Minibinder variants against a type I restriction-modification specificity domain

The surface this binder covers is built mostly from loops. It includes a valine and phenylalanine side by side, several arginines, a lysine, and a short proline-alanine-glycine stretch. It belongs to a bacterial type I restriction-modification DNA specificity domain-containing protein, and the binder is a 92-residue miniprotein.

Target sequence: MPKDWREGILSDIATVMMGQSPAGTTFNTDGIGTVFYQGRAEFGFRFPSRRLFTTQSKRMAMKGDVLVSIRAPVGDLNVAFEPCCLGRGLAAIQSNNCQSFTLYTMFVLKRVLNIYNGEGTVFGSINKDDMMNLPILIPSSQILQRFEVLVNPIDAAIETNYVENCHLQNLRDALFPRLMSGEIDVSHLKTD

Starting binder: MDELEVVSVLVRLKSGEEVYLSPLLDPKGRPHLALFDDDNNLLSFAELPSAEDFARARREIAAANRIADERGEPMEADDPAVAEFIEFIEGQ

This is the structural model for those sequences.
Amino acid sequence: MPKDWREGILSDIATVMMGQSPAGTTFNTDGIGTVFYQGRAEFGFRFPSRRLFTTQSKRMAMKGDVLVSIRAPVGDLNVAFEPCCLGRGLAAIQSNNCQSFTLYTMFVLKRVLNIYNGEGTVFGSINKDDMMNLPILIPSSQILQRFEVLVNPIDAAIETNYVENCHLQNLRDALFPRLMSGEIDVSHLKTD
Amino acid sequence: MDELEVVSVLVRLKSGEEVYLSPLLDPKGRPHLALFDDDNNLLSFAELPSAEDFARARREIAAANRIADERGEPMEADDPAVAEFIEFIEGQ
Repeated sequence: MPKDWREGILSDIATVMMGQSPAGTTFNTDGIGTVFYQGRAEFGFRFPSRRLFTTQSKRMAMKGDVLVSIRAPVGDLNVAFEPCCLGRGLAAIQSNNCQSFTLYTMFVLKRVLNIYNGEGTVFGSINKDDMMNLPILIPSSQILQRFEVLVNPIDAAIETNYVENCHLQNLRDALFPRLMSGEIDVSHLKTD
Repeated sequence: MDELEVVSVLVRLKSGEEVYLSPLLDPKGRPHLALFDDDNNLLSFAELPSAEDFARARREIAAANRIADERGEPMEADDPAVAEFIEFIEGQ
């Protein structure tokens, strides 16, 4: 065990919120209300895609919360980019005050979480108490602070790149049909 | 298929406890009916005899869930839409 680290459990650094699906009559694909993730199908590299929305969210995850699949399979991870509603296939790991450390702790825990997919479980699922009691190593507050200072700029850069990629994708999707149809004259783009 | 869609319906048992009734496969692919609580604790389960029973359970539980959604209420455990499945699990 590293110097200045202690044994603990996940609930020492975060709270666990199990998802609660809203009524199906409140769903839409028109962007009305709160983005809703039914399960891991919406997960991307770091942030989930926006497909489904609800007008009646019951339990909300917030920007920066870690999203984890809790059933079929257990242990896929993403980060909430915005306030969102979670279905029964997901839980939120809501950091007390150490979002980056909590996220990377969850990545370390993926091996332990994978045990819940077969060996030692009946159906490849994890309950709230088991999630809360996952064993972790917790550094001193000084080391934790230094970790956040070092990692926060990296995570901020990842978010900025995600936003820029979304903008570039939107630009490509808006321009490509017009270029193929000839609506945009590209002869001026070849000067020099 | 079973990776892409979680099928369940919220049921109120005679005790007043609200549980999620769900058809699931175990890690070896064997079909079951299971009851989970709100914290995703497995409460009880029973193995279904066949893939045909599993497919029927998925259809009927999905239909029951749509009815419960339209009503804005859990299914009562003795409702004809779910009673067979609850009795099957409780008979194990």

The structures here are modelled and the outcomes computed, so every effect on binding is a prediction rather than a measurement.

At the start, binder residues Leu24, Asp26, His32, Ala34, Leu42 and Phe45 gather around target Phe123. Binder Tyr20 lies against target Arg88, and binder Phe36 against target Arg71. The binder loop from Asp37 to Asn41 supplies hydrogen bonds and salt bridges, while Asp69 on the binder's first helix reaches target Ala23 and Gly24. All mutations are in the binder, and each variant is compared with the baseline, the best design up to that point.

Asp69Glu lengthens the acidic side chain that rests on target Ala23 and hydrogen-bonds to the backbone of Gly24. On this prediction, the mutation would leave binding about the same, and it is not kept. The glutamate still touches Ala23, but exchanges the hydrogen bond for a salt bridge to target Lys58. One polar interaction plausibly makes up for the other.

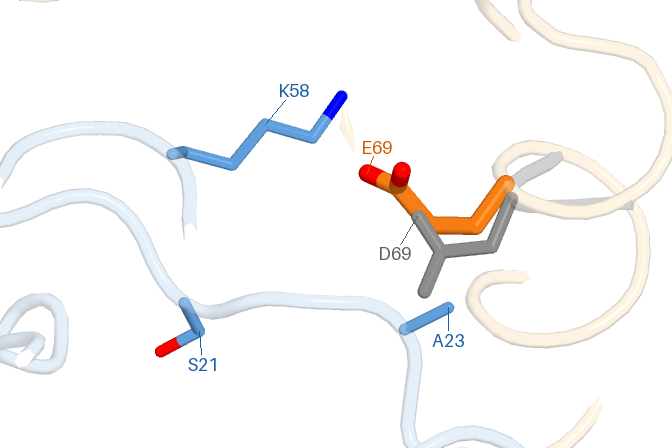
Asp69Glu near target Ala23 and Lys58, with the old side chain gray, the new one orange and target residues blue. Throughout, dashed lines are the polar contacts of just the one model drawn; the description keeps to bonds found in a majority of the models.

Asp39Tyr changes a loop residue that leans on target Lys128 and shares a backbone-to-backbone hydrogen bond with it. With tyrosine here, the modelled association seems to hold, and the baseline stands. The packing contact goes but the hydrogen bond survives, which suggests that the main chain matters more here than the aspartate's charge.

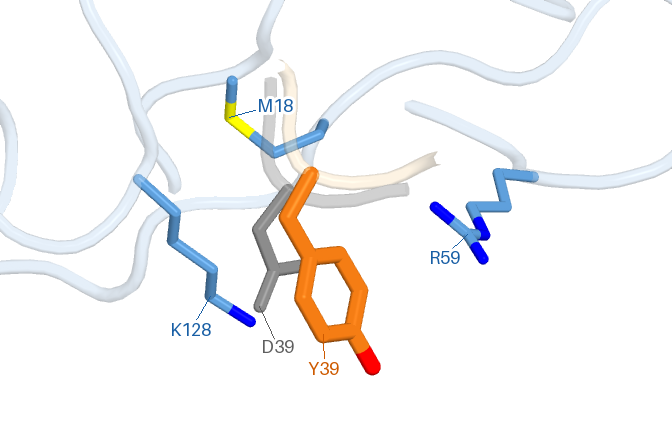
Asp39Tyr with target Met18, Arg59 and Lys128.

Tyr20Glu puts an acid on the binder's second strand, in place of the ring that lies against target Arg88. Predicted affinity for this variant goes down, so Tyr20 stays. The complex cannot be modelled reliably, leaving no new contacts to inspect. An opposite charge may be a poor substitute for a broad surface against the arginine.

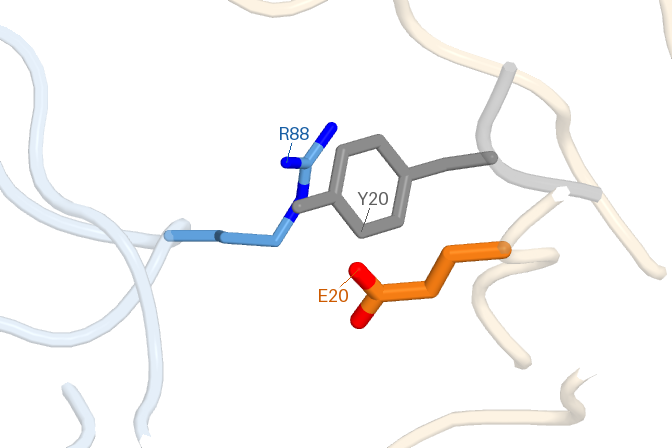
Tyr20Glu beside target Arg88.

Tyr20Met replaces the same ring on target Arg88 with a flexible, nonpolar chain. By this prediction, binding would be essentially no different, and the baseline keeps its tyrosine. Methionine also lies against Arg88, so an aromatic ring appears dispensable if the replacement offers comparable nonpolar surface.

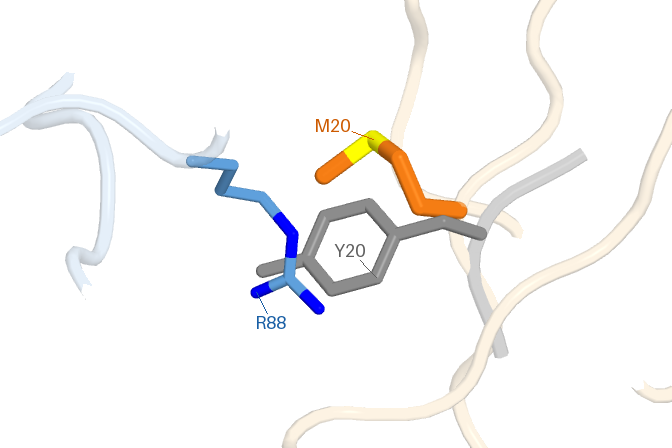
Tyr20Met beside target Arg88.

Pro27Leu alters a loop residue that only grazes target Asn117, Val122 and Phe123. With this mutation, the computed association seems to improve, and the variant becomes the baseline. Leucine settles against all three residues and forms a backbone-to-backbone hydrogen bond with Val122. Binder Asp26 gains contact with that valine as binder Leu42 loses it. Leucine offers both a longer hydrophobic reach and the backbone NH that proline lacks, and either could contribute.

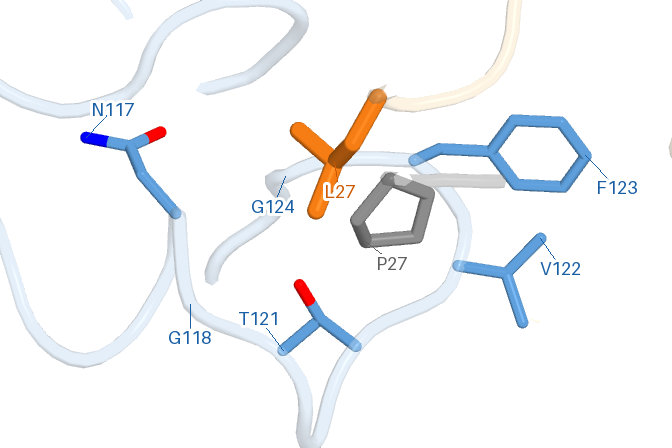
Pro27Leu with target Asn117, Val122 and Phe123.

Asp26Pro changes the preceding strand residue, which now touches target Val122 and Phe123. Predicted affinity drops sharply, and Asp26 is retained. No dependable binding arrangement emerges. Proline restricts the backbone and removes an amide hydrogen, so it may distort the strand that presents Leu24 and leads into Leu27 of the binder.

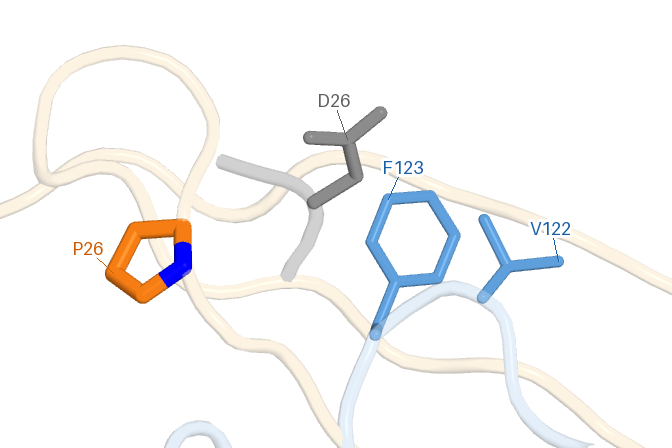
Asp26Pro overlaid on the baseline pose, with target Val122 and Phe123.

Phe45Asp swaps the ring on the binder's fourth strand, which contacts target Val122 and Phe123, for a short acid. On this prediction, the change would make binding weaker, and it is set aside. Aspartate reaches Phe123 but no longer Val122. The likely cost is lost hydrophobic cover, together with a charge placed beside nonpolar groups.

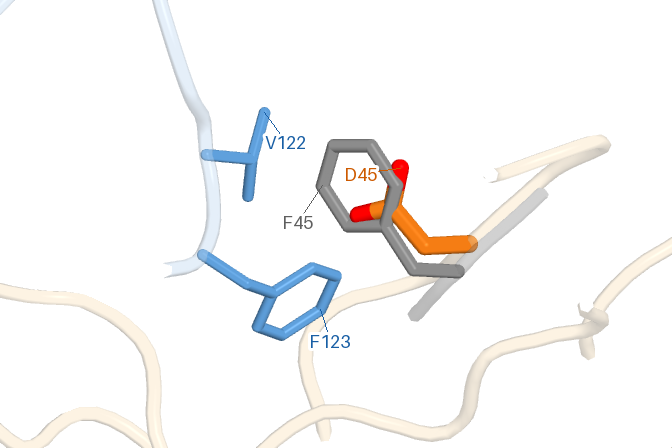
Phe45Asp with target Val122 and Phe123.

Tyr20Gln brings a neutral amide to the position where tyrosine meets target Arg88. The modelled association seems to deteriorate, so tyrosine remains. Glutamine still touches Arg88, but binder Asp37 and Asp38 lose their backbone hydrogen bonds to it. Since the similarly sized methionine is tolerated and both glutamate and glutamine fare worse, this position appears to prefer nonpolar surface.

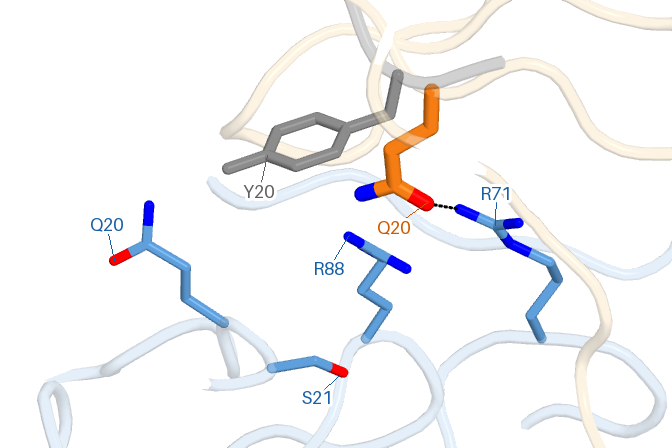
Tyr20Gln with the target's Gln20, Arg71 and Arg88.

Val6Ile enlarges a loop residue that just brushes target Gln38, Arg71, Arg88 and Gly89. Predicted affinity stays about the same, and the baseline is unchanged. Isoleucine makes fuller contact with both arginines, but that extra packing seems to be worth little by itself.

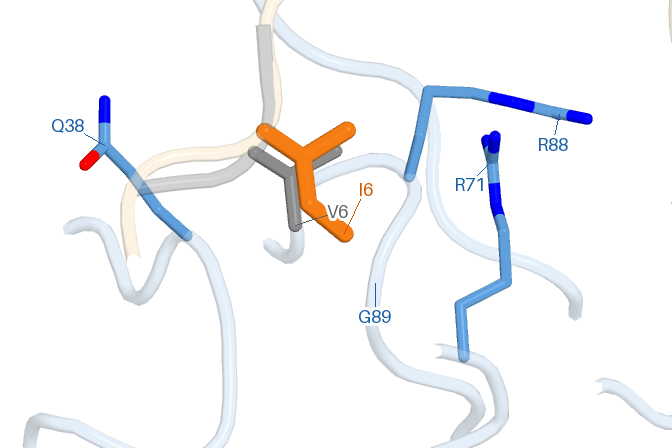
Val6Ile with target Gln38, Arg71, Arg88 and Gly89.

Asp39Val places a branched hydrophobic residue where aspartate touches target Lys128 and pairs with its backbone. According to this prediction, binding would be much weaker, and Asp39 stays. Both Lys128 contacts persist, while binder Asp38 loses its salt bridge to target Arg88. The contacts alone hardly explain so large an effect. Given that tyrosine is tolerated, valine's branching next to the backbone may disfavor the shape this loop needs.

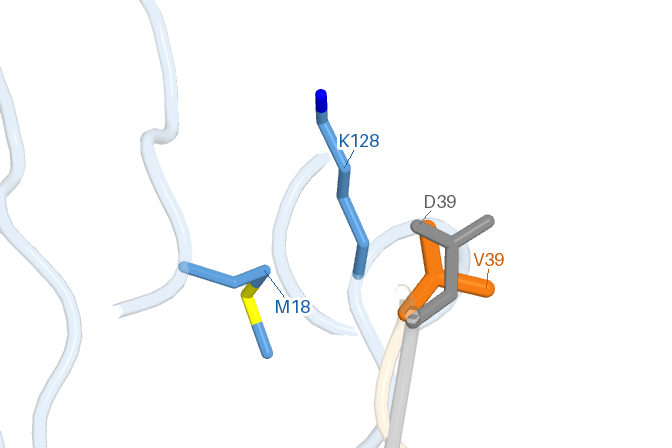
Asp39Val with target Met18 and Lys128.

Asn65Arg extends a helix residue that has only glancing contact with target Pro22. With arginine, the predicted association seems to improve, and this variant is the new baseline. The new side chain merely skirts target Ser21, Pro22 and Gly24. Binder Leu42 regains target Val122, while target Arg88 loses its hydrogen bonds to the backbone of binder Asp37 and Asp38, as well as its salt bridge to Asp38. These changes give no clear reason for the gain.

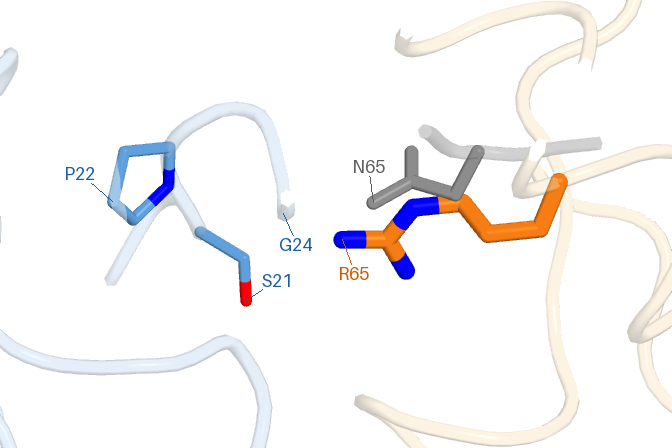
Asn65Arg with target Ser21, Pro22 and Gly24.

Leu24Tyr puts a larger, aromatic side chain at a strand position resting on target Phe123. Predicted affinity for the variant falls, and Leu24 is kept. Tyrosine touches target Arg71, Ala72 and Phe123 and hydrogen-bonds to the backbones of Ala72 and Gly124. Elsewhere, the binder's backbone bonds to target Arg88 return and binder Leu42 loses target Val122. The added contacts do not explain the decline, though crowding or the cost of burying a hydroxyl could outweigh them.

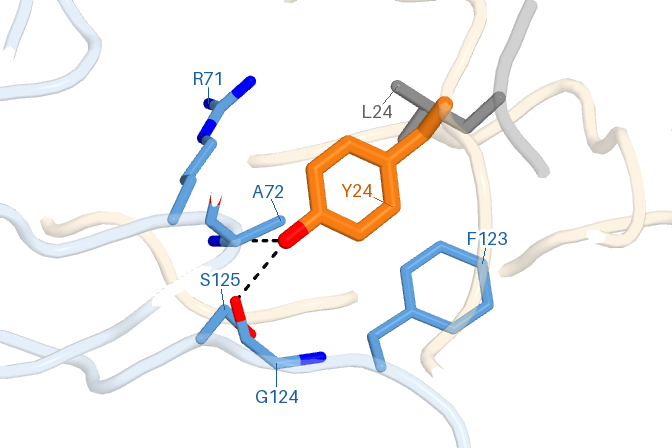
Leu24Tyr with target Arg71, Ala72, Phe123 and Gly124.

Val6Ile comes up again on the present baseline, where the valine has no consistent target contact. On this prediction, it would make no appreciable difference to binding, and the baseline stands. Isoleucine now reaches target Arg71, again apparently adding too little to matter alone.

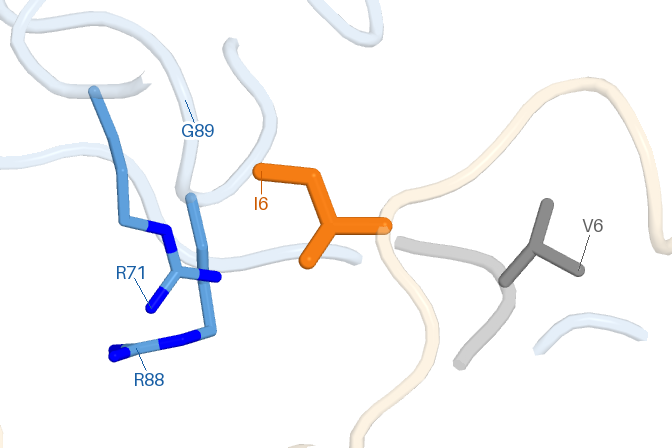
Val6Ile with target Arg71, Arg88 and Gly89.

Asp69Met substitutes a nonpolar chain for the acid that contacts target Ala23 and bonds to the Gly24 backbone. The computed association seems to deteriorate severely, and the mutation is dropped. Methionine spreads over target Pro22, Ala23 and Phe27 without the hydrogen bond. Binder Leu27 loses its packing against target Val122, although binder Asp37 and Asp38 recover their bonds to target Arg88. As glutamate is tolerated, a polar anchor probably matters more here than added packing.

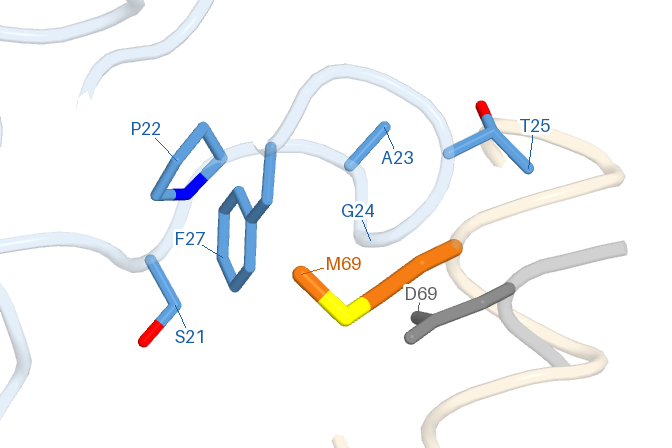
Asp69Met with target Pro22, Ala23, Gly24 and Phe27.

Val6Ile + Ser22Glu changes a loop residue and a second-strand residue, neither in consistent contact with the target. Predicted affinity for this variant goes up, and both mutations enter the baseline. Isoleucine lies against target Arg71 and Arg88, and glutamate forms salt bridges with both. Binder Leu27 and Asn40 add packing against target Gly124 and Arg71 respectively, while binder Leu42 loses target Val122. Because Val6Ile alone is neutral on the same baseline, charge pairing by Glu22 is the likely source of the gain, though it may depend on the isoleucine.

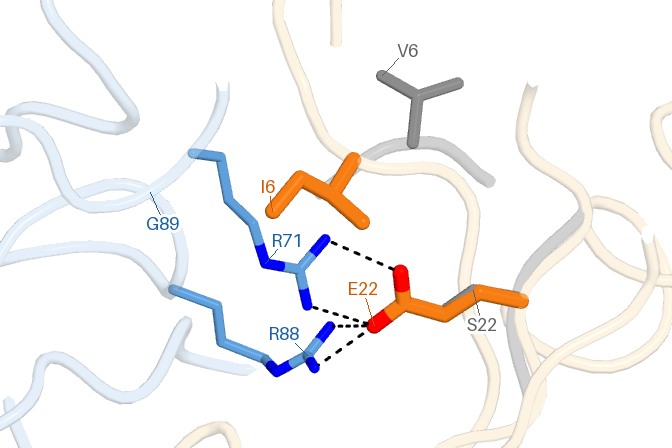
Val6Ile + Ser22Glu with target Arg71, Arg88 and Gly89.

Asp69Ile sets a branched, nonpolar residue where aspartate meets target Ala23 and the Gly24 backbone. By this prediction, it would weaken binding, so Asp69 remains. Isoleucine keeps the Ala23 contact but its side chain cannot hydrogen-bond, and a new bond from binder Tyr20 to target Gln20 appears not to compensate. This again suggests a preference for a polar, acidic group at binder position 69.

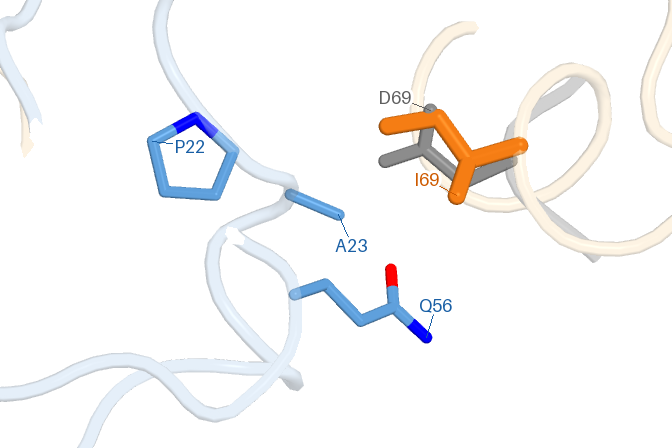
Asp69Ile with target Pro22, Ala23 and Gln56.

Ser8His + Glu22Leu enlarges a loop serine at the fringe of target Arg88 and replaces the glutamate that bridges target Arg71 and Arg88. With this pair, the modelled association seems to deteriorate greatly, and neither mutation is kept. The variant has no trustworthy placement on the target. Removing the acid is a plausible cause, but histidine could also crowd Arg88, and the two effects cannot be separated.

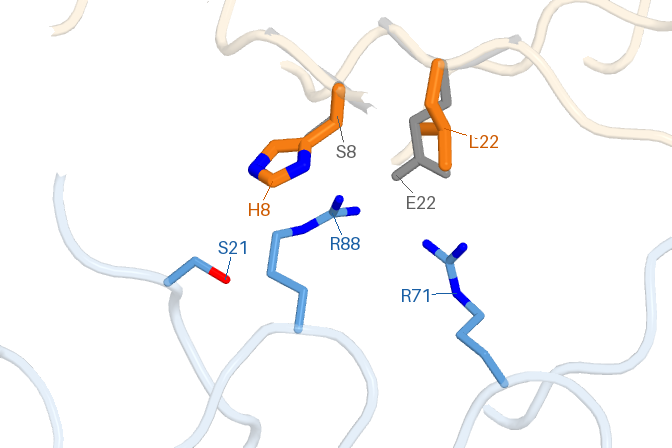
Ser8His + Glu22Leu overlaid on the baseline pose, with target Ser21, Arg71 and Arg88.

The best design overall carries Val6Ile + Ser22Glu + Pro27Leu + Asn65Arg. It is predicted to bind far better than the start, and its interface is modelled with confidence.

Final binder: MDELEIVSVLVRLKSGEEVYLEPLLDLKGRPHLALFDDDNNLLSFAELPSAEDFARARREIAAARRIADERGEPMEADDPAVAEFIEFIEGQ

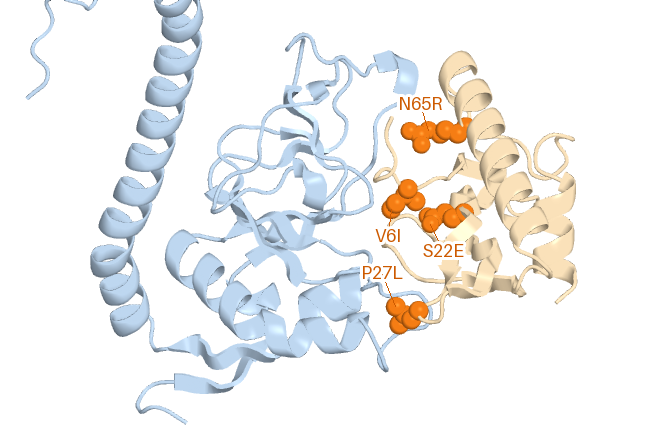
The whole final complex, with the target pale blue, the binder pale orange and the side chains that differ from the start as orange spheres.

The predictions favor a binder that surrounds target Val122 and Phe123 with largely hydrophobic side chains. On the binder, that means leucine at 24, phenylalanine at 45, and leucine at 27, where the backbone also pairs with the target. Target Arg71 and Arg88 appear to want both charge and packing, supplied by an acid at binder position 22 and tyrosine or methionine at 20, with isoleucine at 6 alongside. On the binder helix, the predictions favor an acid at 69 and arginine at 65, which in the final model hydrogen-bonds to the backbone of target Pro22. The binder loop from Asp38 to Asn41 completes the interface with polar contacts to target Arg59, Arg71 and Ile126 through Lys128.

The same predictions argue against proline at binder position 26, valine at 39, tyrosine at 24, aspartate at 45, glutamate or glutamine at 20, nonpolar residues at 69, and histidine at 8 combined with leucine at 22. They favor side chains whose size and polarity suit the local surface over those that simply add contacts.